# Fitting an antibody to toxin Y4kP

On toxin Y4kP from Hyphomicrobiales, the antibody Fv studied here covers a helical surface of mixed charged and hydrophobic side chains, along with the neighbouring strands.

Target sequence: MSRKRIRWTKRALRRLDEIGAHIEKDNPEAAARVIARIVTAAEHLAEQPAMGRIGRIKATRELVLVDIPYIVPYRINGDTVEIVTVMHAAQRWPQTL

Starting antibody: VH: EVTLKESGPALVKPTQTLTLTCTFSGFSLRSSGMAVGWIRQPPGKALEWLANIYRNDIKFYNPSLKNRLTISKDTSKNQVVLTMTNMDPVDTATYYCARLSIDDESVWGQGTMVTVSS VL: DIQMTQSPSSLSASVGDRVTITCLASEDIDDDLAWYQQKPGKAPKLLIYAADNLASGVPSRFSGSGSGTDYTLTISSLQPEDFATYYCQQGHITPSTFGGGTKVEIK

Folding the sequences together gives this model.
């Protein structure tokens, strides 16, 4: 199976910036580690696009990170994986993405 | 006032590596949503995006130039560096850096012309 | 990658004319479309961001509209300084991509 290309939406990039900014108020090193962990996890979808569970939002899958409280909704679209957003596990989910 | 200035060689020989530095003022890569990117324009042709780097160190590259581009930042110096390997005459272009923050208006540098020839 | 198709590729117009330029995206770009003006030998200048927001210092004769995949730049009354090449750019999804440009020339 060929490797998929990862595409990031502006919404997902904005969420990464918000997450990093929130954490770095108290712990800049932790902020960097959390952001790197999320990005690395999403990159694994290039080789294993179906590893996430079926998503709560129609036509999405979710990559659940067990070591940090984040979930990465995504779509598989041909030869690409689109990262739709990044959610905190306690966050209320939108009805559409 | 936000300004960006590109610096690097005006002439590069085929197969050499191009290194371009973007030095900017009036904003910081530490600020929320900040990103800097590189765009090029061959003479008489359309704009082509090359790479972006965000304050959280996420990097994106034009896939048609895969494995030739590297982008990095030095936040304390207000600099972003683009490296492009294995230059070819078709890479002759004006190279721009720009502030491309997530939610703010883009601001572009004046550009620097790079000619690739023997 | 999202393909941006501009039309027309060029047009000729007179001072005072109303000019429209269209940009079609190959996918929905959620209004994340910018318009730039570029004069020969100069860097692109941002005119419109987020489909319909006028950038700082840009004259009100410029306006943007559209949604989904279809976007339009309008110049309500063309001025001598508006003869330039115009580009659209989507910022919704990486990699960001540009249209092929529209050259506006003196008739």
């Amino acid at each position: 199976m060929s490797r998929k290309r990862i595409r990031w939406t502006k919404r997902a990039l904005r969420r990464l910036d918000e997450i990093g900014a929130h954490i770095e108020k108290d712990n800049p090193e932790a902020a960097a580690r959390v952001i790197a962990r999320i990005v690395t996890a999403a990159e694994h979808l290039a080789e294993q696009p179906a590893m996430g569970r079926i998503g709560r939002i129609k036509a999405t899958r979710e990559l659940v990170l067990v070591d940090i409280p984040y979930i990465v909704p995504y779509r598989i679209n041909g030869d690409t994986v689109e990262i739709v957003t990044v959610m905190h596990a306690a966050q209320r989910w939108p009805q559409t993405l | 006032e936000v300004t960006l200035k590109e610096s690097g060689p005006a002439l590069v020989k085929p197969t050499q590596t191009l290194t371009l530095t973007c030095t900017f003022s009036g904003f910081s890569l530490r600020s929320s949503g900040m990103a800097v990117g590189w765009i090029r324009q061959p003479p008489g042709k359309a704009l082509e995006w090359l790479a972006n780097i965000y304050r959280n160190d996420i990097k994106f590259y034009n896939p048609s130039l895969k494995n030739r581009l590297t982008i990095s930042k030095d936040t304390s110096k207000n600099q972003v560096v683009l490296t492009m390997t294995n230059m070819d005459p078709v890479d002759t272009a004006t190279y721009y850096c720009a502030r491309l923050s997530i939610d703010d208006e883009s601001v572009w540098g004046q550009g620097t012309m790079v000619t690739v020839s023997s | 990658d999202i393909q941006m198709t501009q039309s027309p590729s060029s047009l000729s117009a007179s001072v005072g004319d109303r000019v429209t330029i269209t940009c079609l995206a190959s996918e929905d770009i959620d209004d994340d479309l910018a318009w730039y003006q570029q004069k020969p030998g100069k860097a692109p200048k941002l005119l419109i961001y987020a489909a319909d927001n006028l950038a700082s210092g840009v004259p009100s004769r410029f306006s943007g509209s559209g949604s989904g995949t279809d976007y339009t730049l309008t110049i309500s009354s063309l001025q001598p300084e508006d003869f330039a090449t115009y580009y659209c750019q989507q910022g919704h999804i990486t990699p960001s991509t540009f249209g092929g440009g529209t050259k506006v020339e003196i008739k």

All structures and binding outcomes here are computed predictions, not measurements. Antibody residues are marked VH or VL and numbered sequentially along each chain; unmarked residues belong to the target. Each trial mutates the parent sequence, the best design so far.

## Trial 1: VH p.Phe60Tyr / VL p.Asp32Tyr

Problem. VH Phe60 (CDR-H2) rests against Trp8 and Leu13, while VL Asp32 (CDR-L1) forms a salt bridge with Lys10. True or false: tyrosine at both positions weakens predicted binding.

Solution. True, it becomes far weaker, and the parent sequence stays. No reliable pose emerges. Losing a charge pair or burying a hydroxyl could be responsible.

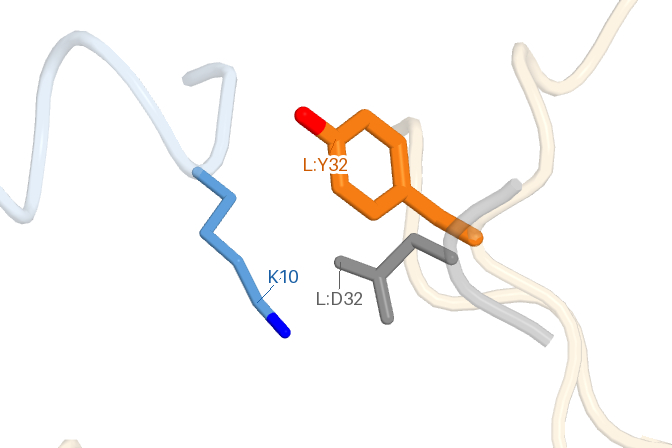
VL p.Asp32Tyr is overlaid on the parent pose near Lys10, with the old side chain gray, the new orange and the target blue. The close-ups each come from a single predicted structure, whose polar contacts are dashed; the description keeps to bonds found in a majority of the models.

## Trial 2: VH p.Ile102Phe

Problem. VH Ile102 (CDR-H3) touches Lys10, Leu13 and Arg14, and its backbone hydrogen-bonds to Lys10. Does phenylalanine bring stronger predicted binding?

Solution. Yes, and it is carried forward. The ring also reaches Asp17, and the backbone bond moves to Arg14. The larger side chain probably covers the helix more fully.

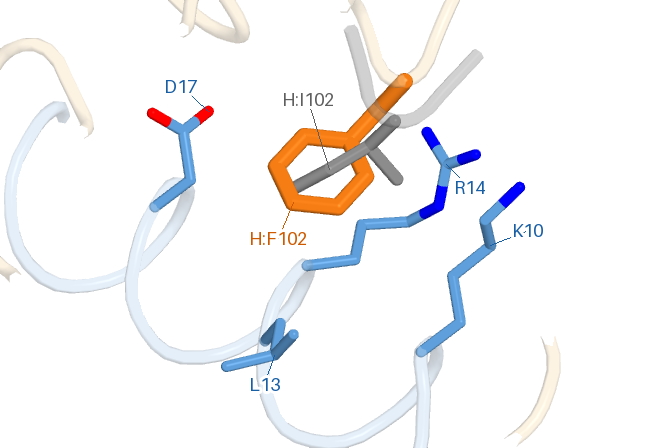
VH p.Ile102Phe is shown with Lys10, Leu13, Arg14 and Asp17.

## Trial 3: VL p.His92Asn / VL p.Ile93Gln

Problem. In CDR-L3, VL His92 bonds backbone to backbone with Lys10, and VL Ile93 lies against Arg7, Thr9 and Glu82. Could you say whether the two amides favour binding?

Solution. They are predicted to be unfavourable and are dropped. The backbone bond survives and VL Gln93 hydrogen-bonds to Arg7 and Glu82, but VL Thr94 loses its packing against Trp8. The new polar bonds may not repay the lost packing.

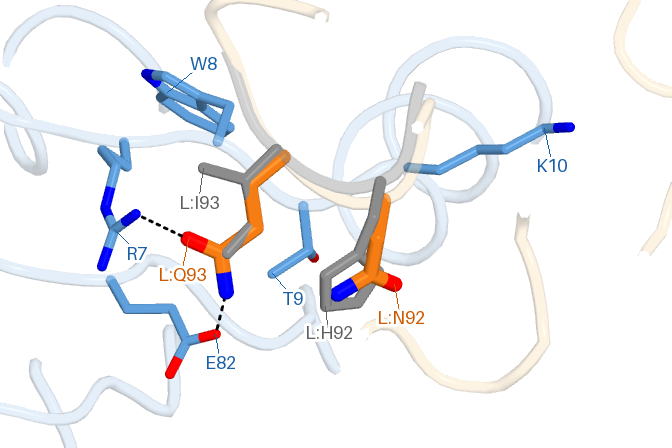
VL p.His92Asn / VL p.Ile93Gln appears with Arg7, Trp8, Thr9, Lys10 and Glu82.

## Trial 4: VH p.Phe102Val / VL p.Asp32Asn

Problem. VH Phe102 covers Lys10, Leu13, Arg14 and Asp17, and VL Asp32 pairs with Lys10. Do these mutations reduce predicted affinity?

Solution. Yes, greatly, and neither is kept. With no dependable pose, the cause is uncertain: valine offers less surface, and asparagine removes a charge.

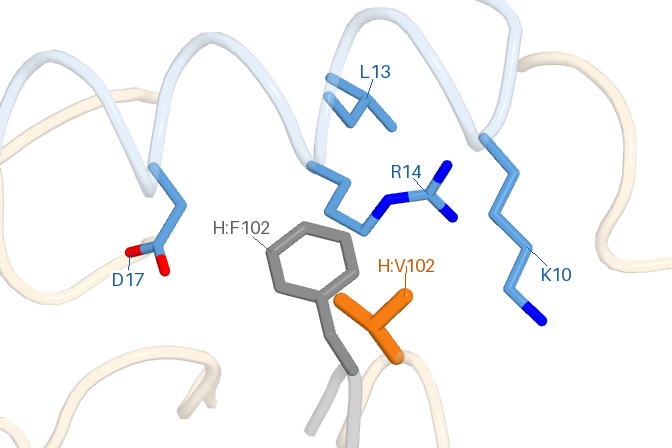
VH p.Phe102Val is drawn with Lys10, Leu13, Arg14 and Asp17.

## Trial 5: VH p.Gly33Gln

Problem. VH Gly33 (CDR-H1) hydrogen-bonds to Asp17 through its backbone. Would ordering the glutamine variant give a better binder?

Solution. No, a worse one is predicted, so glycine stays. Glutamine keeps that bond and adds others to Arg14 and Asp17, while VL Glu27 ends up near the like-charged Glu82. These contacts do not clearly explain the loss.

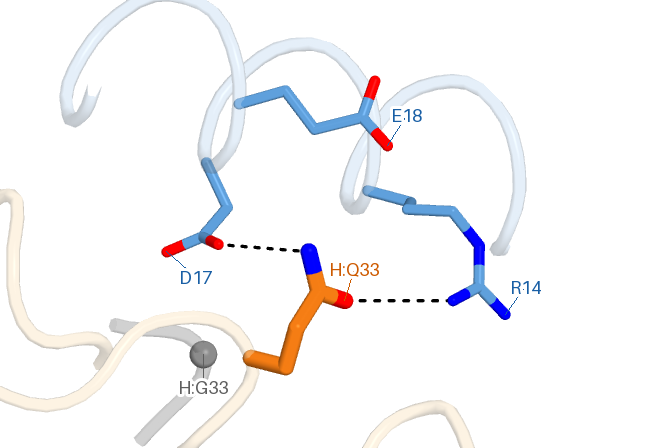
VH p.Gly33Gln is shown with Arg14, Asp17 and Glu18.

## Trial 6: VH p.Ser32Lys / VH p.Asn56Leu

Problem. VH Ser32 (CDR-H1) hydrogen-bonds to Asp17, and VH Asn56 (CDR-H2) touches Ile35. True or false: these mutations weaken binding.

Solution. False, predicted binding strengthens, and both join the parent sequence. VH Lys32 trades the hydrogen bond for contact with Ala21, which VH Arg55 gives up. VH Leu56 meets Gly20 and Ile35. Leucine plausibly suits this nonpolar patch, though neither mutation can be credited separately.

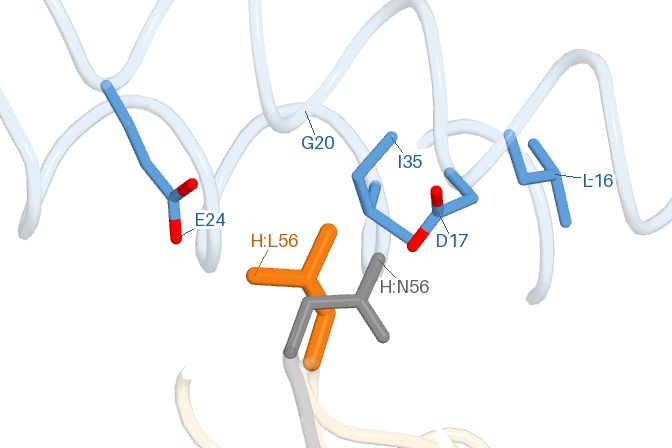
VH p.Asn56Leu appears with Leu16, Asp17, Gly20, Glu24 and Ile35.

## Trial 7: VL p.Gly91Asp

Problem. VL Gly91 (CDR-L3) only grazes Lys10. Does aspartate bring stronger binding than the parent sequence has?

Solution. Yes, stronger binding is predicted, and the mutation is kept. VL Asp91 lies against Lys10 and forms a salt bridge with it, so complementary charge is the likely reason.

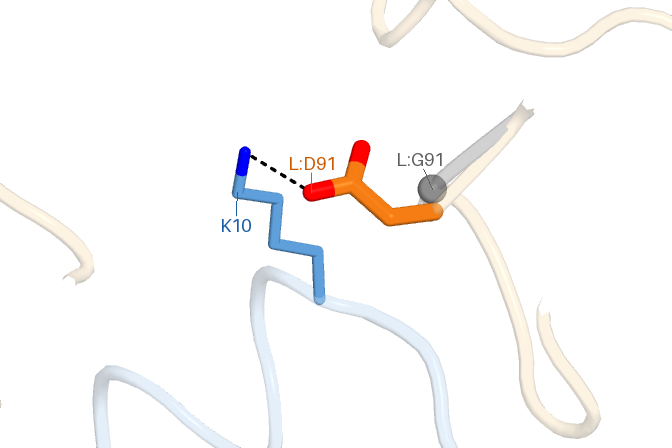
VL p.Gly91Asp is drawn beside Lys10.

## Trial 8: VL p.His92Tyr / VL p.Thr94Tyr

Problem. VL His92 bonds to the backbone of Lys10. VL Thr94, also in CDR-L3, rests on Trp8 and bonds to its backbone through both main chain and side chain. Is tyrosine at both positions a favourable change?

Solution. No, the prediction is unfavourable, and the pair is discarded. Those hydrogen bonds vanish: VL Tyr92 merely brushes Trp8 and Glu82, and VL Tyr94 contacts Leu13. The added bulk probably pulls the loop off the target's strand.

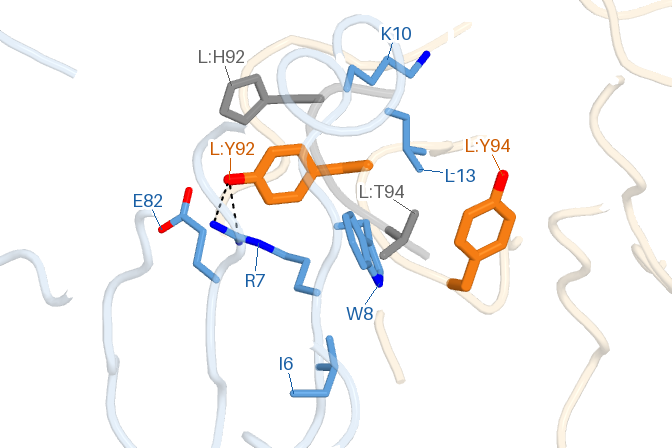
VL p.His92Tyr / VL p.Thr94Tyr is shown with Trp8, Lys10, Leu13 and Glu82.

## Trial 9: VH p.Ile58Val

Problem. VH Ile58 (CDR-H2) nestles against Leu16, Ile35 and Val39. Does valine reduce affinity?

Solution. No, computed affinity is about the same, and the parent sequence stands. Valine retains only the Val39 contact, suggesting that isoleucine's extra reach contributes little.

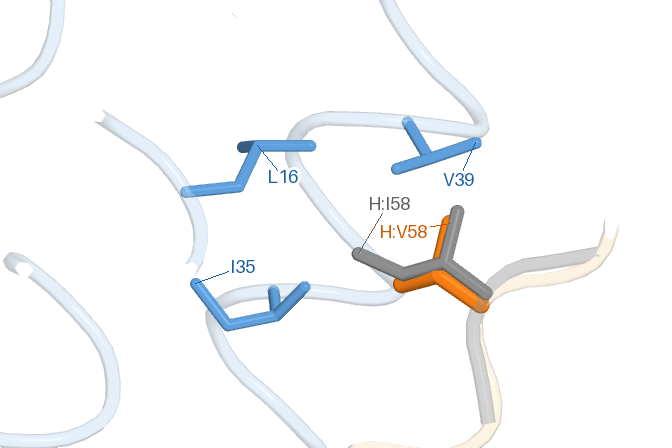
VH p.Ile58Val appears with Leu16, Ile35 and Val39.

## Trial 10: VL p.Asp52Ser

Problem. VL Asp52 (CDR-L2) has no lasting contact with the target. Would ordering the serine variant give a better binder?

Solution. No, an equivalent one is expected, so aspartate stays. Serine does not engage the target either, which probably explains the indifference.

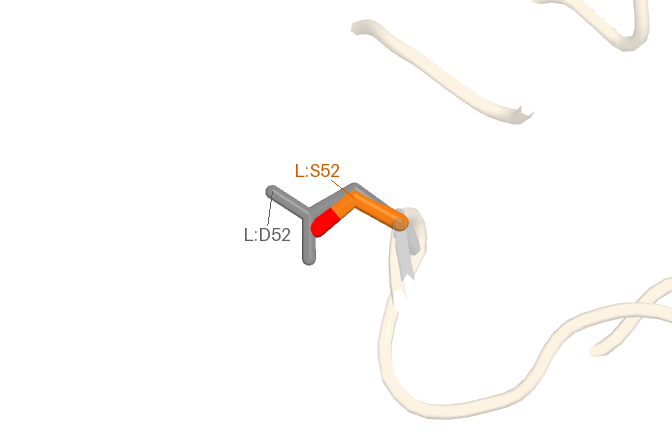
VL p.Asp52Ser is shown with no target residue near enough to draw.

## Trial 11: VH p.Ile58Val / VL p.His92Tyr

Problem. VH Ile58 touches Leu16, Ile35 and Val39, and VL His92 holds the Lys10 backbone. True or false: this pair weakens binding.

Solution. False; predicted binding barely shifts, and the parent sequence remains. VH Val58 again touches only Val39. VL Tyr92 keeps the backbone bond and adds a hydrogen bond to Glu82. This tolerance suggests that VL Tyr94, alone or in combination, accounts for the loss in trial 8.

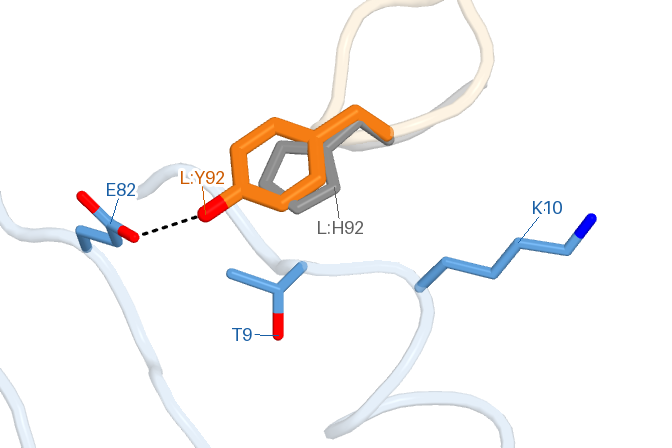
VL p.His92Tyr is drawn with Thr9, Lys10 and Glu82.

## Trial 12: VH p.Leu56Tyr

Problem. VH Leu56 sits against Gly20 and Ile35. Does tyrosine bring stronger binding?

Solution. No; modelled binding roughly matches the parent sequence, which is retained. Tyrosine additionally touches Ala31 and Ala32, and hydrogen-bonds to Glu24 and the backbones of Gly20 and Ala21. Stripping water from these polar groups may cancel the benefit.

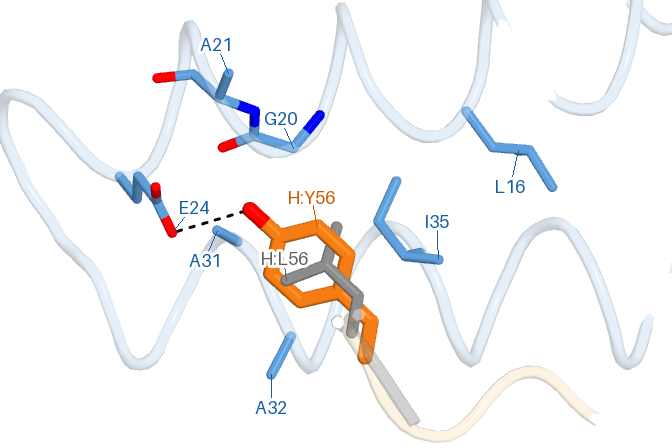
VH p.Leu56Tyr appears with Gly20, Ala21, Glu24, Ala31, Ala32 and Ile35.

## Trial 13: VH p.Lys32Arg

Problem. VH Lys32 leans on Ala21. Could you say whether arginine is favourable for binding?

Solution. It is predicted to be neutral, so lysine stays. Arginine keeps that contact and adds a salt bridge with Asp17, perhaps of little value because VH Arg55 already pairs with that carboxylate.

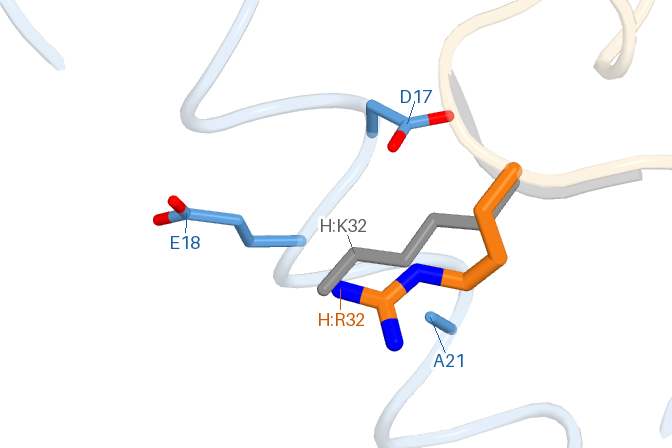
VH p.Lys32Arg is shown with Asp17, Glu18 and Ala21.

## Trial 14: VH p.Gly33His / VH p.Phe60Ile

Problem. VH Gly33 bonds to Asp17, and VH Phe60 rests on Trp8 and Leu13. Do these mutations reduce affinity?

Solution. No, predicted affinity is essentially unchanged, and neither is adopted. VH His33 adds a side-chain bond to Asp17, VH Ile60 keeps both hydrophobic partners, and VH Tyr54 gains contact with Leu13. Both mutations may be harmless, or their effects may cancel.

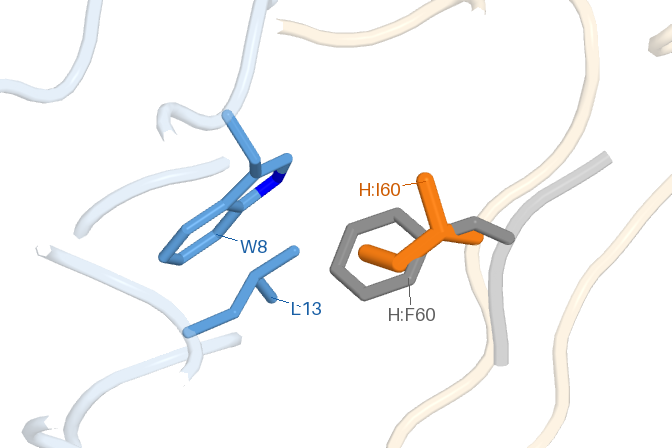
VH p.Phe60Ile is drawn with Trp8 and Leu13.

## Trial 15: VH p.Ile58Val / VH p.Phe60Leu

Problem. VH Ile58 meets Leu16, Ile35 and Val39, while VH Phe60 meets Trp8 and Leu13. Would ordering this smaller pair give a better binder?

Solution. Yes, a better one is predicted, and both are carried forward. VH Val58 touches Val39, VH Leu60 keeps Trp8 and Leu13, and framework residue VH Pro63 reaches Arg5. Since valine alone is neutral, leucine appears decisive, possibly with valine's help. It may fit more comfortably, though the contacts do not establish why.

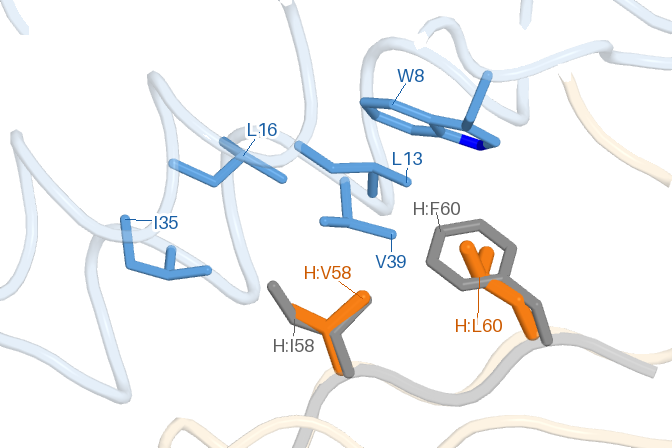
VH p.Ile58Val / VH p.Phe60Leu appears with Trp8, Leu13, Leu16, Ile35 and Val39.

## Trial 16: VL p.Asp91Tyr / VL p.His92Gln

Problem. Both positions engage Lys10, VL Asp91 by packing and a salt bridge, VL His92 through the backbone. True or false: these mutations weaken binding.

Solution. False; computed binding hardly moves, and the parent sequence stays. The packing and backbone bond persist. Lys10 now pairs with VH Asp104 and VL Asp32, which may compensate for the missing aspartate, although VH Asp103 loses its bridge to Arg14.

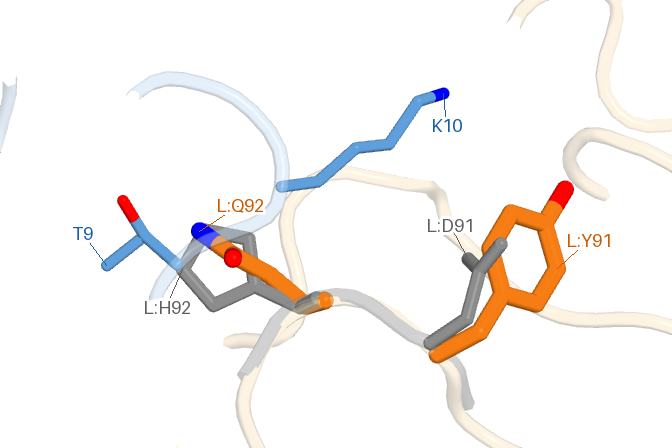
VL p.Asp91Tyr / VL p.His92Gln is shown with Thr9 and Lys10.

## What the target wants

The best design comes from trial 15 and is predicted to bind far better than the start, with a confidently modelled interface. It carries VH p.Ser32Lys / p.Asn56Leu / p.Ile58Val / p.Phe60Leu / p.Ile102Phe and VL p.Gly91Asp.

Final sequence: VH: EVTLKESGPALVKPTQTLTLTCTFSGFSLRSKGMAVGWIRQPPGKALEWLANIYRLDVKLYNPSLKNRLTISKDTSKNQVVLTMTNMDPVDTATYYCARLSFDDESVWGQGTMVTVSS VL: DIQMTQSPSSLSASVGDRVTITCLASEDIDDDLAWYQQKPGKAPKLLIYAADNLASGVPSRFSGSGSGTDYTLTISSLQPEDFATYYCQQDHITPSTFGGGTKVEIK

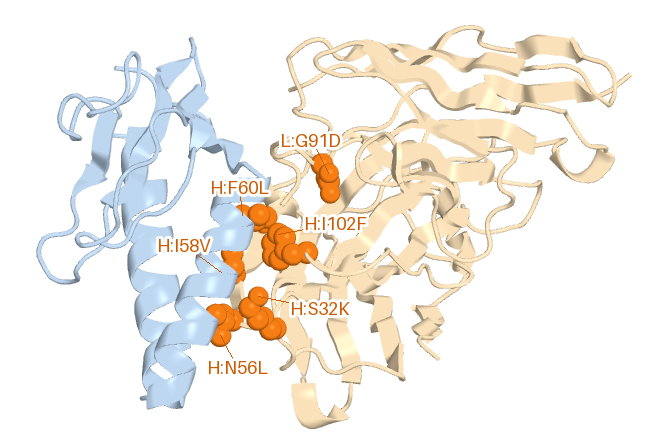
The final complex shows the target in pale blue, the antibody in pale orange and the mutated side chains as orange spheres.

The predictions favour hydrophobic cover: phenylalanine at VH 102 along the helix from Lys10 to Asp17, leucine at VH 60 against Trp8 and Leu13, and a small branched residue at VH 58 against Val39. Leucine or tyrosine serves at VH 56 near Gly20 and Ile35, alongside lysine or arginine at VH 32.

They also favour matched charges, especially an acid beside Lys10, as at VL 91. VL Asp1, VL Glu27 and VH Asp103 meet Arg5, Arg7 and Arg14 respectively, while VH Arg55 meets Asp17 and Glu24, though these pairs go untested. CDR-L3 fares best with its backbone bonds to Trp8 and Lys10 intact.

The predictions disfavour glutamine at VH 33. On the weaker evidence of paired mutations, they also disfavour bulk at VL 94, a polar replacement for VL Ile93, shrinking VH Phe102, tyrosine at VH 60 and removing VL Asp32. Extra hydrogen bonds alone are no dependable route to stronger predicted binding.